Interviewer: The target is a DUF4440 domain-containing protein from Sphingomonadaceae: MMRAIGWLALSLMSLPGAVAAAPDPVAAVMRQSAAGWNAGDLDRFMTIYADDATFVVDKGLIRGKAAIAAHYRPSFVGKGAAGANKRGRLSFQFLGTRVIDARHRLLWARWTLTGDRIESGMTTLLFERRPAGWRIVSDHSS

The starting minibinder is: SREELIFLITLLGITAVDIIEEAGLDNAEELKKEAKQFAENLIKLSGTMSAKDMKKILKEFMKKVDAFEGISPNDKKILKIIAKAIVKELD

This is the structural model for those sequences.
């Protein structure tokens, strides 16, 4: 198996090592959720939500994990590469986090869906530490 | 605009890192670091490098994506969609 080492090093100067921020536990669960979306696995995508989570959309407030899953379910009906391209590959650019207390964190991110079109928006997420891990309790995405 | 250019280059880096991680490649940590560095370098130099030179770098990137082993054809397509969006933004 041939490695493609060096293909990204064309003529650009290497910058001094970027300062890596300490991993935030809520960023890790965000990446796990995006992997579920990208695999076409609604249940895995939805694991990040608390059962009692709320989700603000343009038309109002959706209450509960099951209702949020129903909101997303139409995005998951297409199969194979064509379905994936219509749904779009989900990426997050993390913009910051804020510790509220030992069990609550805020996260801000830009979300992007890349496929037949590139769409993006912003999200503010409130996370609560639950026994099974950090979970979204409030989602506002625009 | 410059904001859109920076957004698209950042998206390219993030998407490449995510694809490499998800593919489970033997040298994933090295490749993720290279992808992140490539995007950071393009952003840094975008204020001083010509659009022509930027386009040349992105076209070479797309050729290397096509030749890269270990990621799916759809993932290659996604990376090229973003790279083409950057090229169009430089117009």
């Amino acid at each position: 198996m041939m490695r493609a080492i060096g293909w990204l090093a064309l003529s650009l100067m290497s910058l001094p090592g970027a300062v890596a921020a300490a991993p935030d536990p809520v960023a890790a669960v965000m990446r796990q959720s995006a992997a579920g979306w990208n695999a076409g696995d609604l249940d895995r995508f939805m694991t990040i939500y608390a059962d009692d989570a709320t989700f603000v959309v343009d038309k109002g407030l959706i209450r509960g994990k099951a209702a949020i899953a129903a909101h997303y379910r139409p995005s998951f009906v297409g199969k194979g590469a064509a379905g994936a391209n219509k749904r779009g590959r989900l990426s997050f650019q993390f913009l910051g986090t804020r510790v509220i207390d030992a069990r609550h964190r805020l996260l801000w991110a830009r979300w992007t869906l890349t496929g037949d079109r590139i769409e993006s928006g912003m999200t503010t997420l409130l996370f609560e530490r639950r026994p099974a891990g950090w979970r979204i309790v409030s989602d506002h995405s625009s | 605009s410059r904001e859109e250019l920076i957004f698209l280059i950042t998206l390219l880096g993030i998407t490449a890192v995510d694809i490499i991680e998800e593919a489970g490649l033997d040298n994933a940590e090295e490749l993720k670091k290279e992808a992140k560095q490539f995007a950071e370098n393009l952003i840094k130099l975008s204020g001083t490098m010509s659009a022509k030179d930027m386009k040349k770098i992105l076209k070479e990137f797309m050729k290397k994506v096509d030749a890269f082993e270990g990621i799916s054809p759809n993932d290659k397509k996604i990376l090229k969609i973003i790279a083409k969006a950057i090229v169009k933004e430089l117009d």

All structures and binding effects here are computed and would need experiments to confirm them.

The first round changes the binder's Leu45, resting against target Leu12, Ile57, grazing that leucine, and Asn74, hydrogen-bonded to target Asn85. Would you expect L45M, I57W and N74S to help this binder engage the target?

Designer: No, they should hinder engagement, so the starting design remains the current lead. The pose shifts, none of the new side chains holds a contact, and binder Asn41 and Phe68 lose target Leu15 and Trp7. Serine may be too short to reach Asn85.

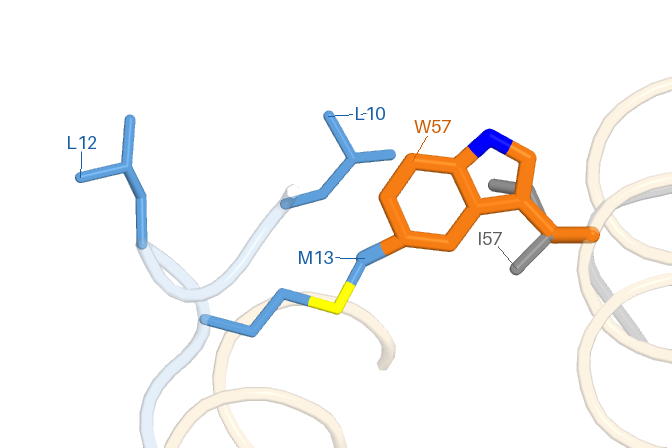
I57W near target Leu10, Leu12 and Met13, with the old side chain gray, the new one orange and target residues blue. Dashes in these pictures mark polar contacts in a single prediction; the text follows the consensus of the predictions, so the two can differ.

Interviewer: Binder Ile14 lies against target Phe92 and Gln93, Glu34 meets target Leu8, and Phe38 has no regular partner. Is binding preserved with I14Q, E34D and F38W?

Designer: No, predicted binding is greatly reduced, and the binder cannot be placed reliably. Polar glutamine may suit the aromatic Phe92 poorly, though any of these mutations could be responsible.

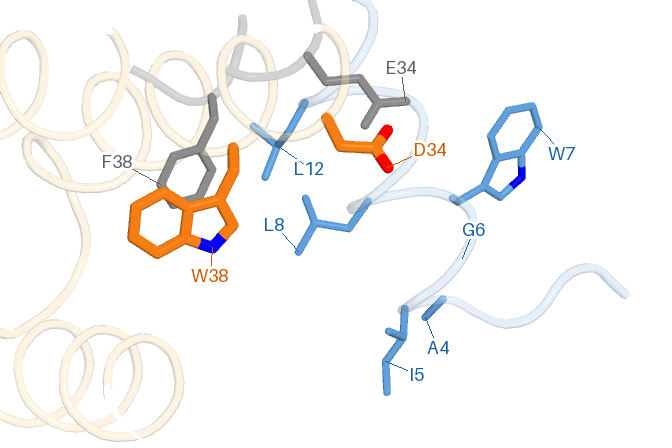
F38W and E34D near target Trp7, Leu8 and Leu12.

Interviewer: Binder Ile19 and Ile78 both lean on target Arg89, and Ile78 also on target Thr114. Is the I19D, I78T variant worth synthesizing if my goal is tighter binding?

Designer: No, it is predicted to bind far worse, with no convincing complex. Aspartate might seem a good match for arginine, but it probably sacrifices packing against the arginine's hydrocarbon stem.

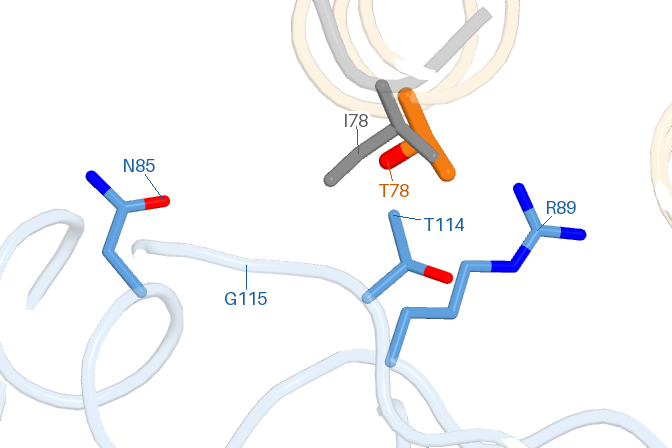
I78T near target Asn85, Arg89 and Thr114.

Interviewer: Would you expect L45F and D75T to help? Binder Leu45 touches target Leu12, and Asp75 forms a salt bridge with target Arg89.

Designer: No, they should hinder engagement severely. No dependable pose emerges. Threonine cannot supply the bridge's negative charge, and phenylalanine may be too bulky.

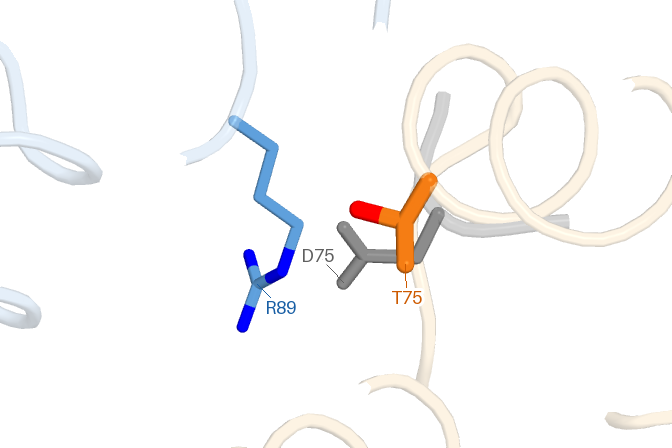
D75T beside target Arg89, with the variant laid onto the earlier pose.

Interviewer: In the binder's first helix, Phe7 covers target Arg110 and Ser120, while Ile19 meets target Arg89. Is binding preserved with F7D and I19M?

Designer: No, computed binding drops sharply, leaving the arrangement uncertain. An aromatic ring offers arginine a broad surface, which a small carboxylate probably cannot replace.

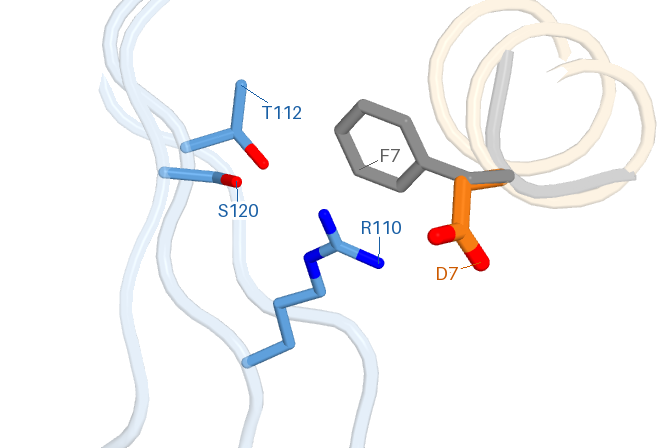
F7D near target Arg110, Thr112 and Ser120, overlaid on the earlier pose.

Interviewer: Binder Asp18 brushes target Arg89 and Ser91, and Ile82 sits against target Thr114. Is a variant with D18E and I82L worth making?

Designer: No, I expect weaker binding. The binder docks differently, with Glu18 against target Val56 and Leu82 just reaching target Leu106. Even conservative changes in length or branching can apparently upset the fit.

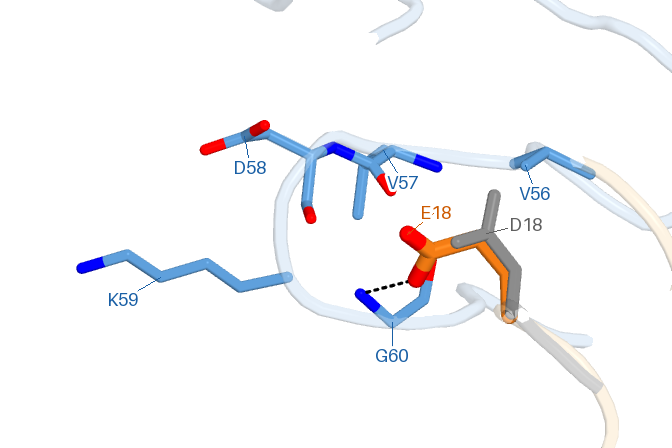
D18E near target Val56, Asp58 and Lys59, with the old binder laid onto the new pose.

Interviewer: Binder Asn41 rests on target Leu15, and Ala85 skims target Ile118. Would N41D and A85G help engagement?

Designer: No, the prediction is far worse and offers no trustworthy placement. A charge beside leucine may be costly, and glycine could loosen the binder's fourth helix.

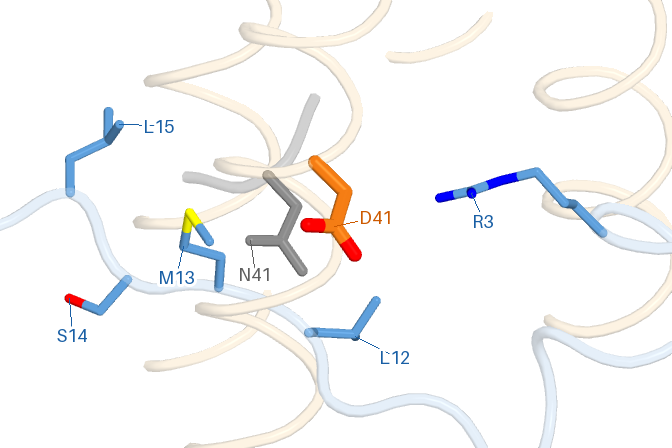
N41D near target Leu12, Met13 and Leu15.

Interviewer: Binder Glu22 pairs with target Arg89, Leu42 lacks a stable contact, and Lys64 lies along target Trp7, hydrogen-bonding to its backbone. Does binding survive E22Q, L42E and K64M?

Designer: It is predicted to fall steeply, without a settled pose. Glutamine gives up the salt bridge and methionine the side-chain hydrogen bond, but their effects cannot be separated from L42E's.

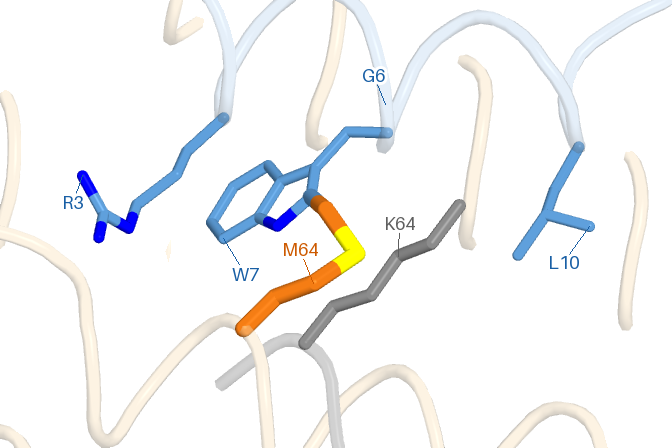
K64M near target Gly6, Trp7 and Leu10.

Interviewer: Is E22Y with I81L and I82Q worth synthesizing? That replaces the same partner of target Arg89, plus binder isoleucines touching target Ile118 and Thr114.

Designer: No, expected binding is much weaker, and the contacts are unresolved. Losing the charge pair while making a packing residue polar is a plausible cause.

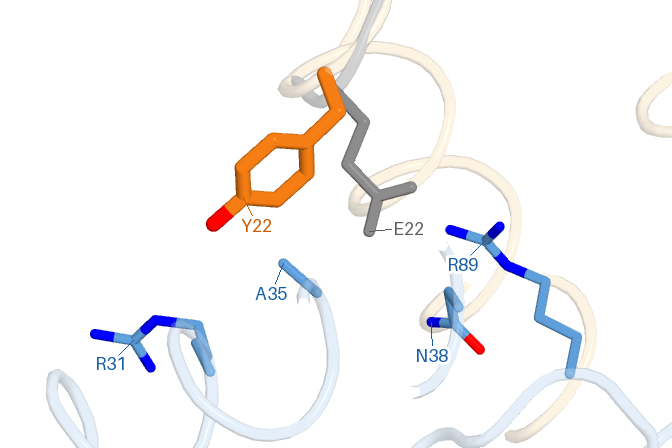
E22Y near target Ala35, Asn38 and Arg89, overlaid on the earlier pose.

Interviewer: Would you expect F7E and E22D to help? They change the binder's ring against target Arg110 and Ser120, and its glutamate at target Arg89.

Designer: No, they should hinder engagement greatly, and no clear docking appears. An acid again seems a poor substitute for the ring, though aspartate's shorter reach may contribute.

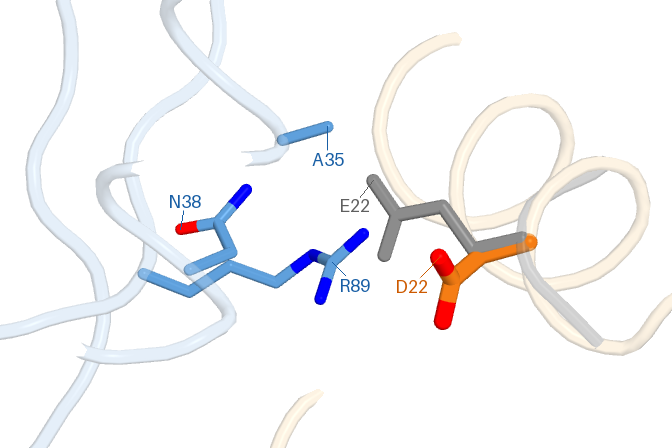
E22D near target Ala35, Asn38 and Arg89, overlaid on the earlier pose.

Interviewer: Binder Lys44 lies against target Leu15, and Ile57 grazes target Leu12. Is binding preserved with K44R and I57V?

Designer: No, modelled binding is reduced. Arg44 keeps Leu15 and binder Glu40 joins it, but Val57 has no lasting contact. In the shifted pose, binder Asn41 and Phe68 lose target Leu15 and Trp7, which may outweigh the gain.

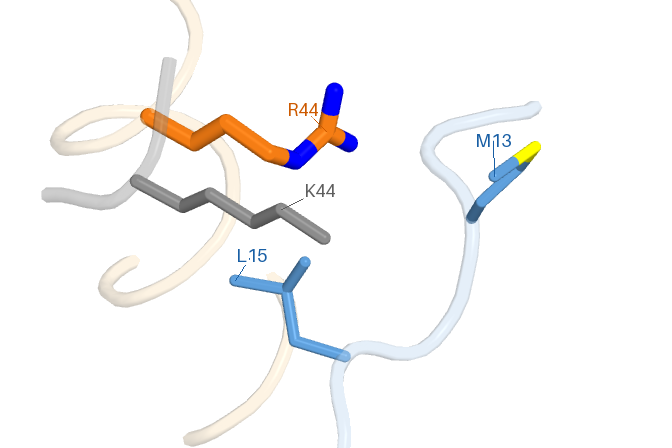
K44R beside target Met13 and Leu15.

Interviewer: Binder Gln37 lightly touches target Ser14 and Leu15, as Lys77 does target Asn85. Is the Q37F, K77Y variant worth making?

Designer: No, it is predicted to bind worse. Phe37 settles on target Trp7 and Tyr77 on Asn85, but the binder moves, pulling its Thr10 off target Gln93 and its Asn41 off Leu15. The new contacts seem to cost existing ones.

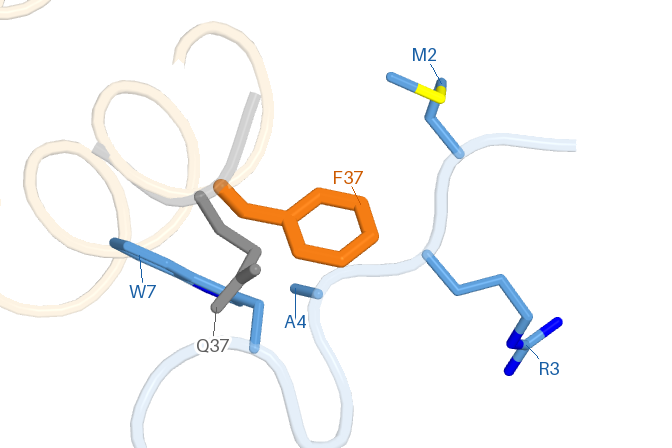
Q37F near target Met2, Ala4 and Trp7, with the old binder laid onto the new pose.

Interviewer: Binder Phe7 meets target Arg110 and Ser120, Ile14 meets target Phe92 and Gln93, and Val65 brushes target Trp7. Would F7V, I14L and V65A help?

Designer: No, predicted engagement is far poorer, with no reliable pose. All three stay nonpolar, which suggests that size and shape matter too.

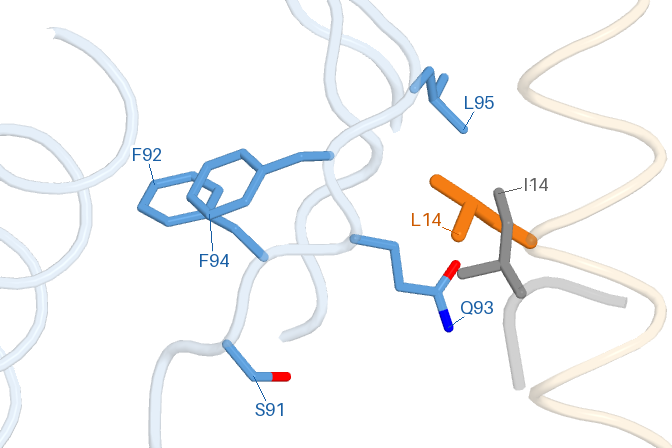
I14L near target Ser91, Phe92 and Gln93.

Interviewer: Binder Thr10 contacts target Gln93, and Gln37 skims target Ser14 and Leu15. Is binding preserved with T10Q and Q37H?

Designer: No, computed binding is reduced, so the starting design is still the current lead. Gln10 hydrogen-bonds to Gln93 and His37 keeps the light contacts, while binder Glu34 loses target Leu8. These contacts don't clearly explain the decline.

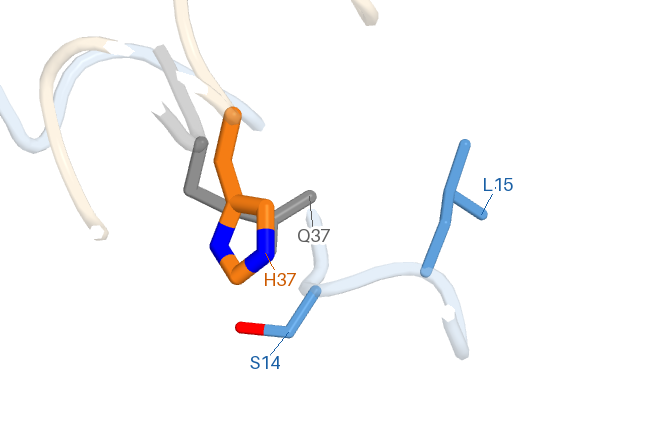
Q37H beside target Ser14 and Leu15.

Interviewer: Binder Glu34 touches target Leu8, while Lys64 holds target Trp7 through packing and a backbone hydrogen bond. Is the E34Y, K64E variant worth synthesizing?

Designer: Yes, likely worth it: predicted binding improves, and it becomes the current lead. Tyr34 lies on target Ser11 and Leu12, and Glu64 stays against Trp7. As the pose shifts, binder Phe38 gains Trp7 while Phe68 loses it, and binder Asn41 meets target Leu10 and bonds to its backbone. The pair probably seats the second helix better along the target's N-terminal segment.

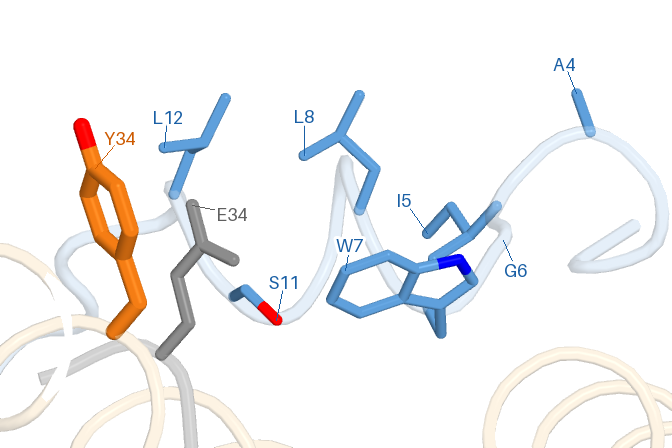
E34Y near target Trp7, Leu8, Ser11 and Leu12.

Interviewer: Binder Phe38 now touches target Trp7, Leu10 and Ser11, while Lys36 and Glu40 have no consistent partners. Would you expect K36Q, F38Y and E40Q to help?

Designer: Yes, they should help, and all three join the current lead. Tyr38 keeps the ring's contacts, Gln40 grazes target Ala18, and Gln36 stays free. Binder Lys44 gains target Pro16, and Glu64 gains target Gly6 and a hydrogen bond to the Trp7 backbone. The benefit may therefore be indirect.

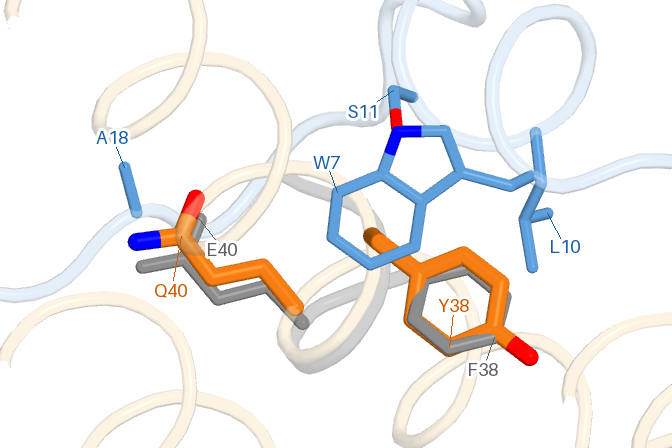
F38Y and E40Q near target Trp7, Leu10, Ser11 and Ala18.

Interviewer: Is binding preserved with Y38F, I78T and I81T? Binder Tyr38 has those same partners, Ile78 touches target Thr114, and Ile81 touches target Ile118.

Designer: Yes, essentially preserved in the prediction, so the current lead stays. Phe38 keeps target Trp7 and Leu10, both threonines meet Thr114, and Thr78 also meets target Arg89. Binder Lys56 gains target Ala4, while Lys44 and Asn74 lose target Pro16 and Asn85. Threonine's branched shape may stand in for isoleucine, hinting that I19D was the larger problem when paired with I78T.

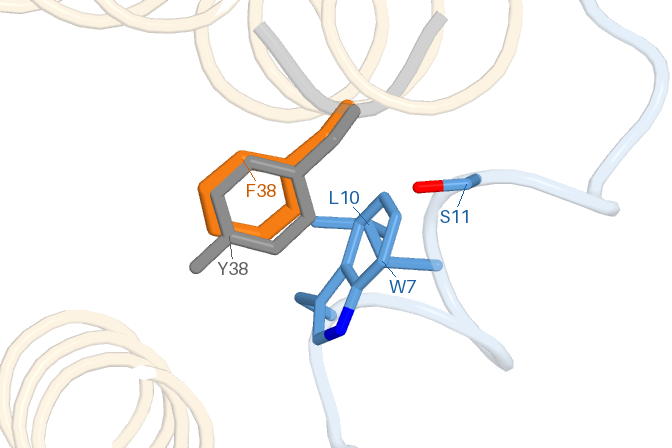
Y38F beside target Trp7, Leu10 and Ser11.

Interviewer: Binder Ile14 sits on target Phe92 and Gln93, Glu22 bridges to target Arg89, and Leu45 brushes target Leu10, Met13 and Leu15. Is I14T with E22D and L45F worth making?

Designer: No, it is predicted to bind far worse. Asp22 keeps the bridge, Phe45 meets Met13 and binder Phe7 gains Gln93, but Thr14 loses its hold. Binder Tyr34, Tyr38 and Lys44 also lose contacts with target Leu12, Ser11 and Pro16, respectively. Lost packing at position 14 is one plausible cause.

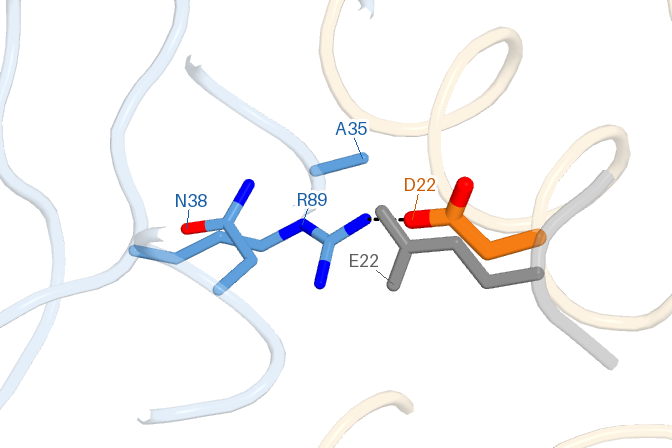
E22D near target Ala35, Asn38 and Arg89.

Interviewer: Binder Leu11 rests on target Thr112, and Asp26, in a loop, has no steady partner. Would you expect L11N and D26K to help?

Designer: Yes, they should help, and both enter the current lead. Asn11 keeps Thr112 and hydrogen-bonds to target Ser91 and Thr114, while binder Phe7 also reaches Thr112. Lys26 stays free, so matching an amide to this hydroxyl-rich patch is the likelier explanation, though neither mutation appears alone.

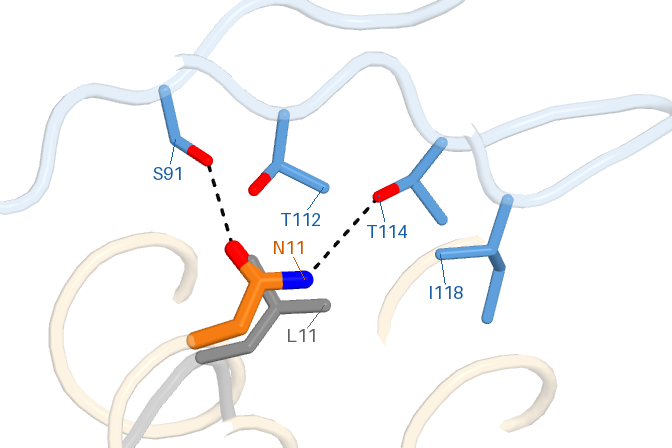
L11N near target Ser91, Thr112, Thr114 and Ile118.

Interviewer: Which design comes out best overall?

Designer: The one carrying L11N, D26K, E34Y, K36Q, F38Y, E40Q and K64E. It is predicted to bind far better than the start, with a confidently modelled interface: SREELIFLITNLGITAVDIIEEAGLKNAEELKKYAQQYAQNLIKLSGTMSAKDMKKILKEFMKEVDAFEGISPNDKKILKIIAKAIVKELD

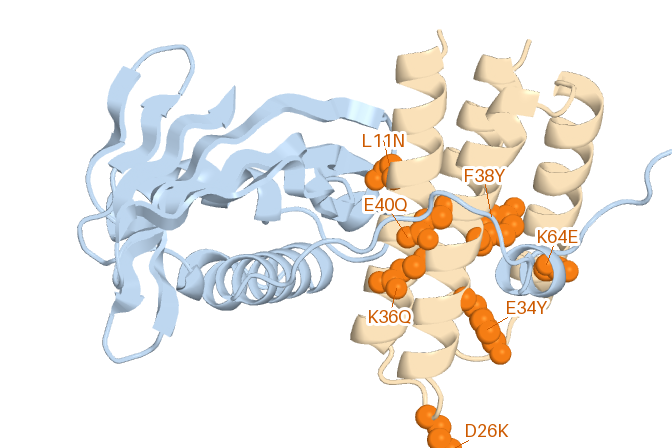
The final complex, with the target pale blue, the binder pale orange and the changed side chains as orange spheres.

Interviewer: What does this target want from a binder?

Designer: Along the target's strands, the predictions favor an aromatic ring at binder position 7 for Arg110, an amide at 11 for Ser91 and Thr114, and isoleucine at 14 for Phe92. They favor surrounding target Arg89 with binder Glu22, Asp75 and nonpolar Ile19, and keeping Ile82 on target Thr114. Binder positions 78 and 81 appear to tolerate threonine.

For the target's stretch from Trp7 to Pro16, they favor binder aromatics at 34, 38 and 61, with Asn41, Lys44 and Glu64 hydrogen-bonding to its backbone.

They disfavor acids at binder positions 7, 19 and 41, polar residues at 14, phenylalanine at 45 and removing either salt bridge. Since the mutations all come in groups, each of these preferences remains an inference.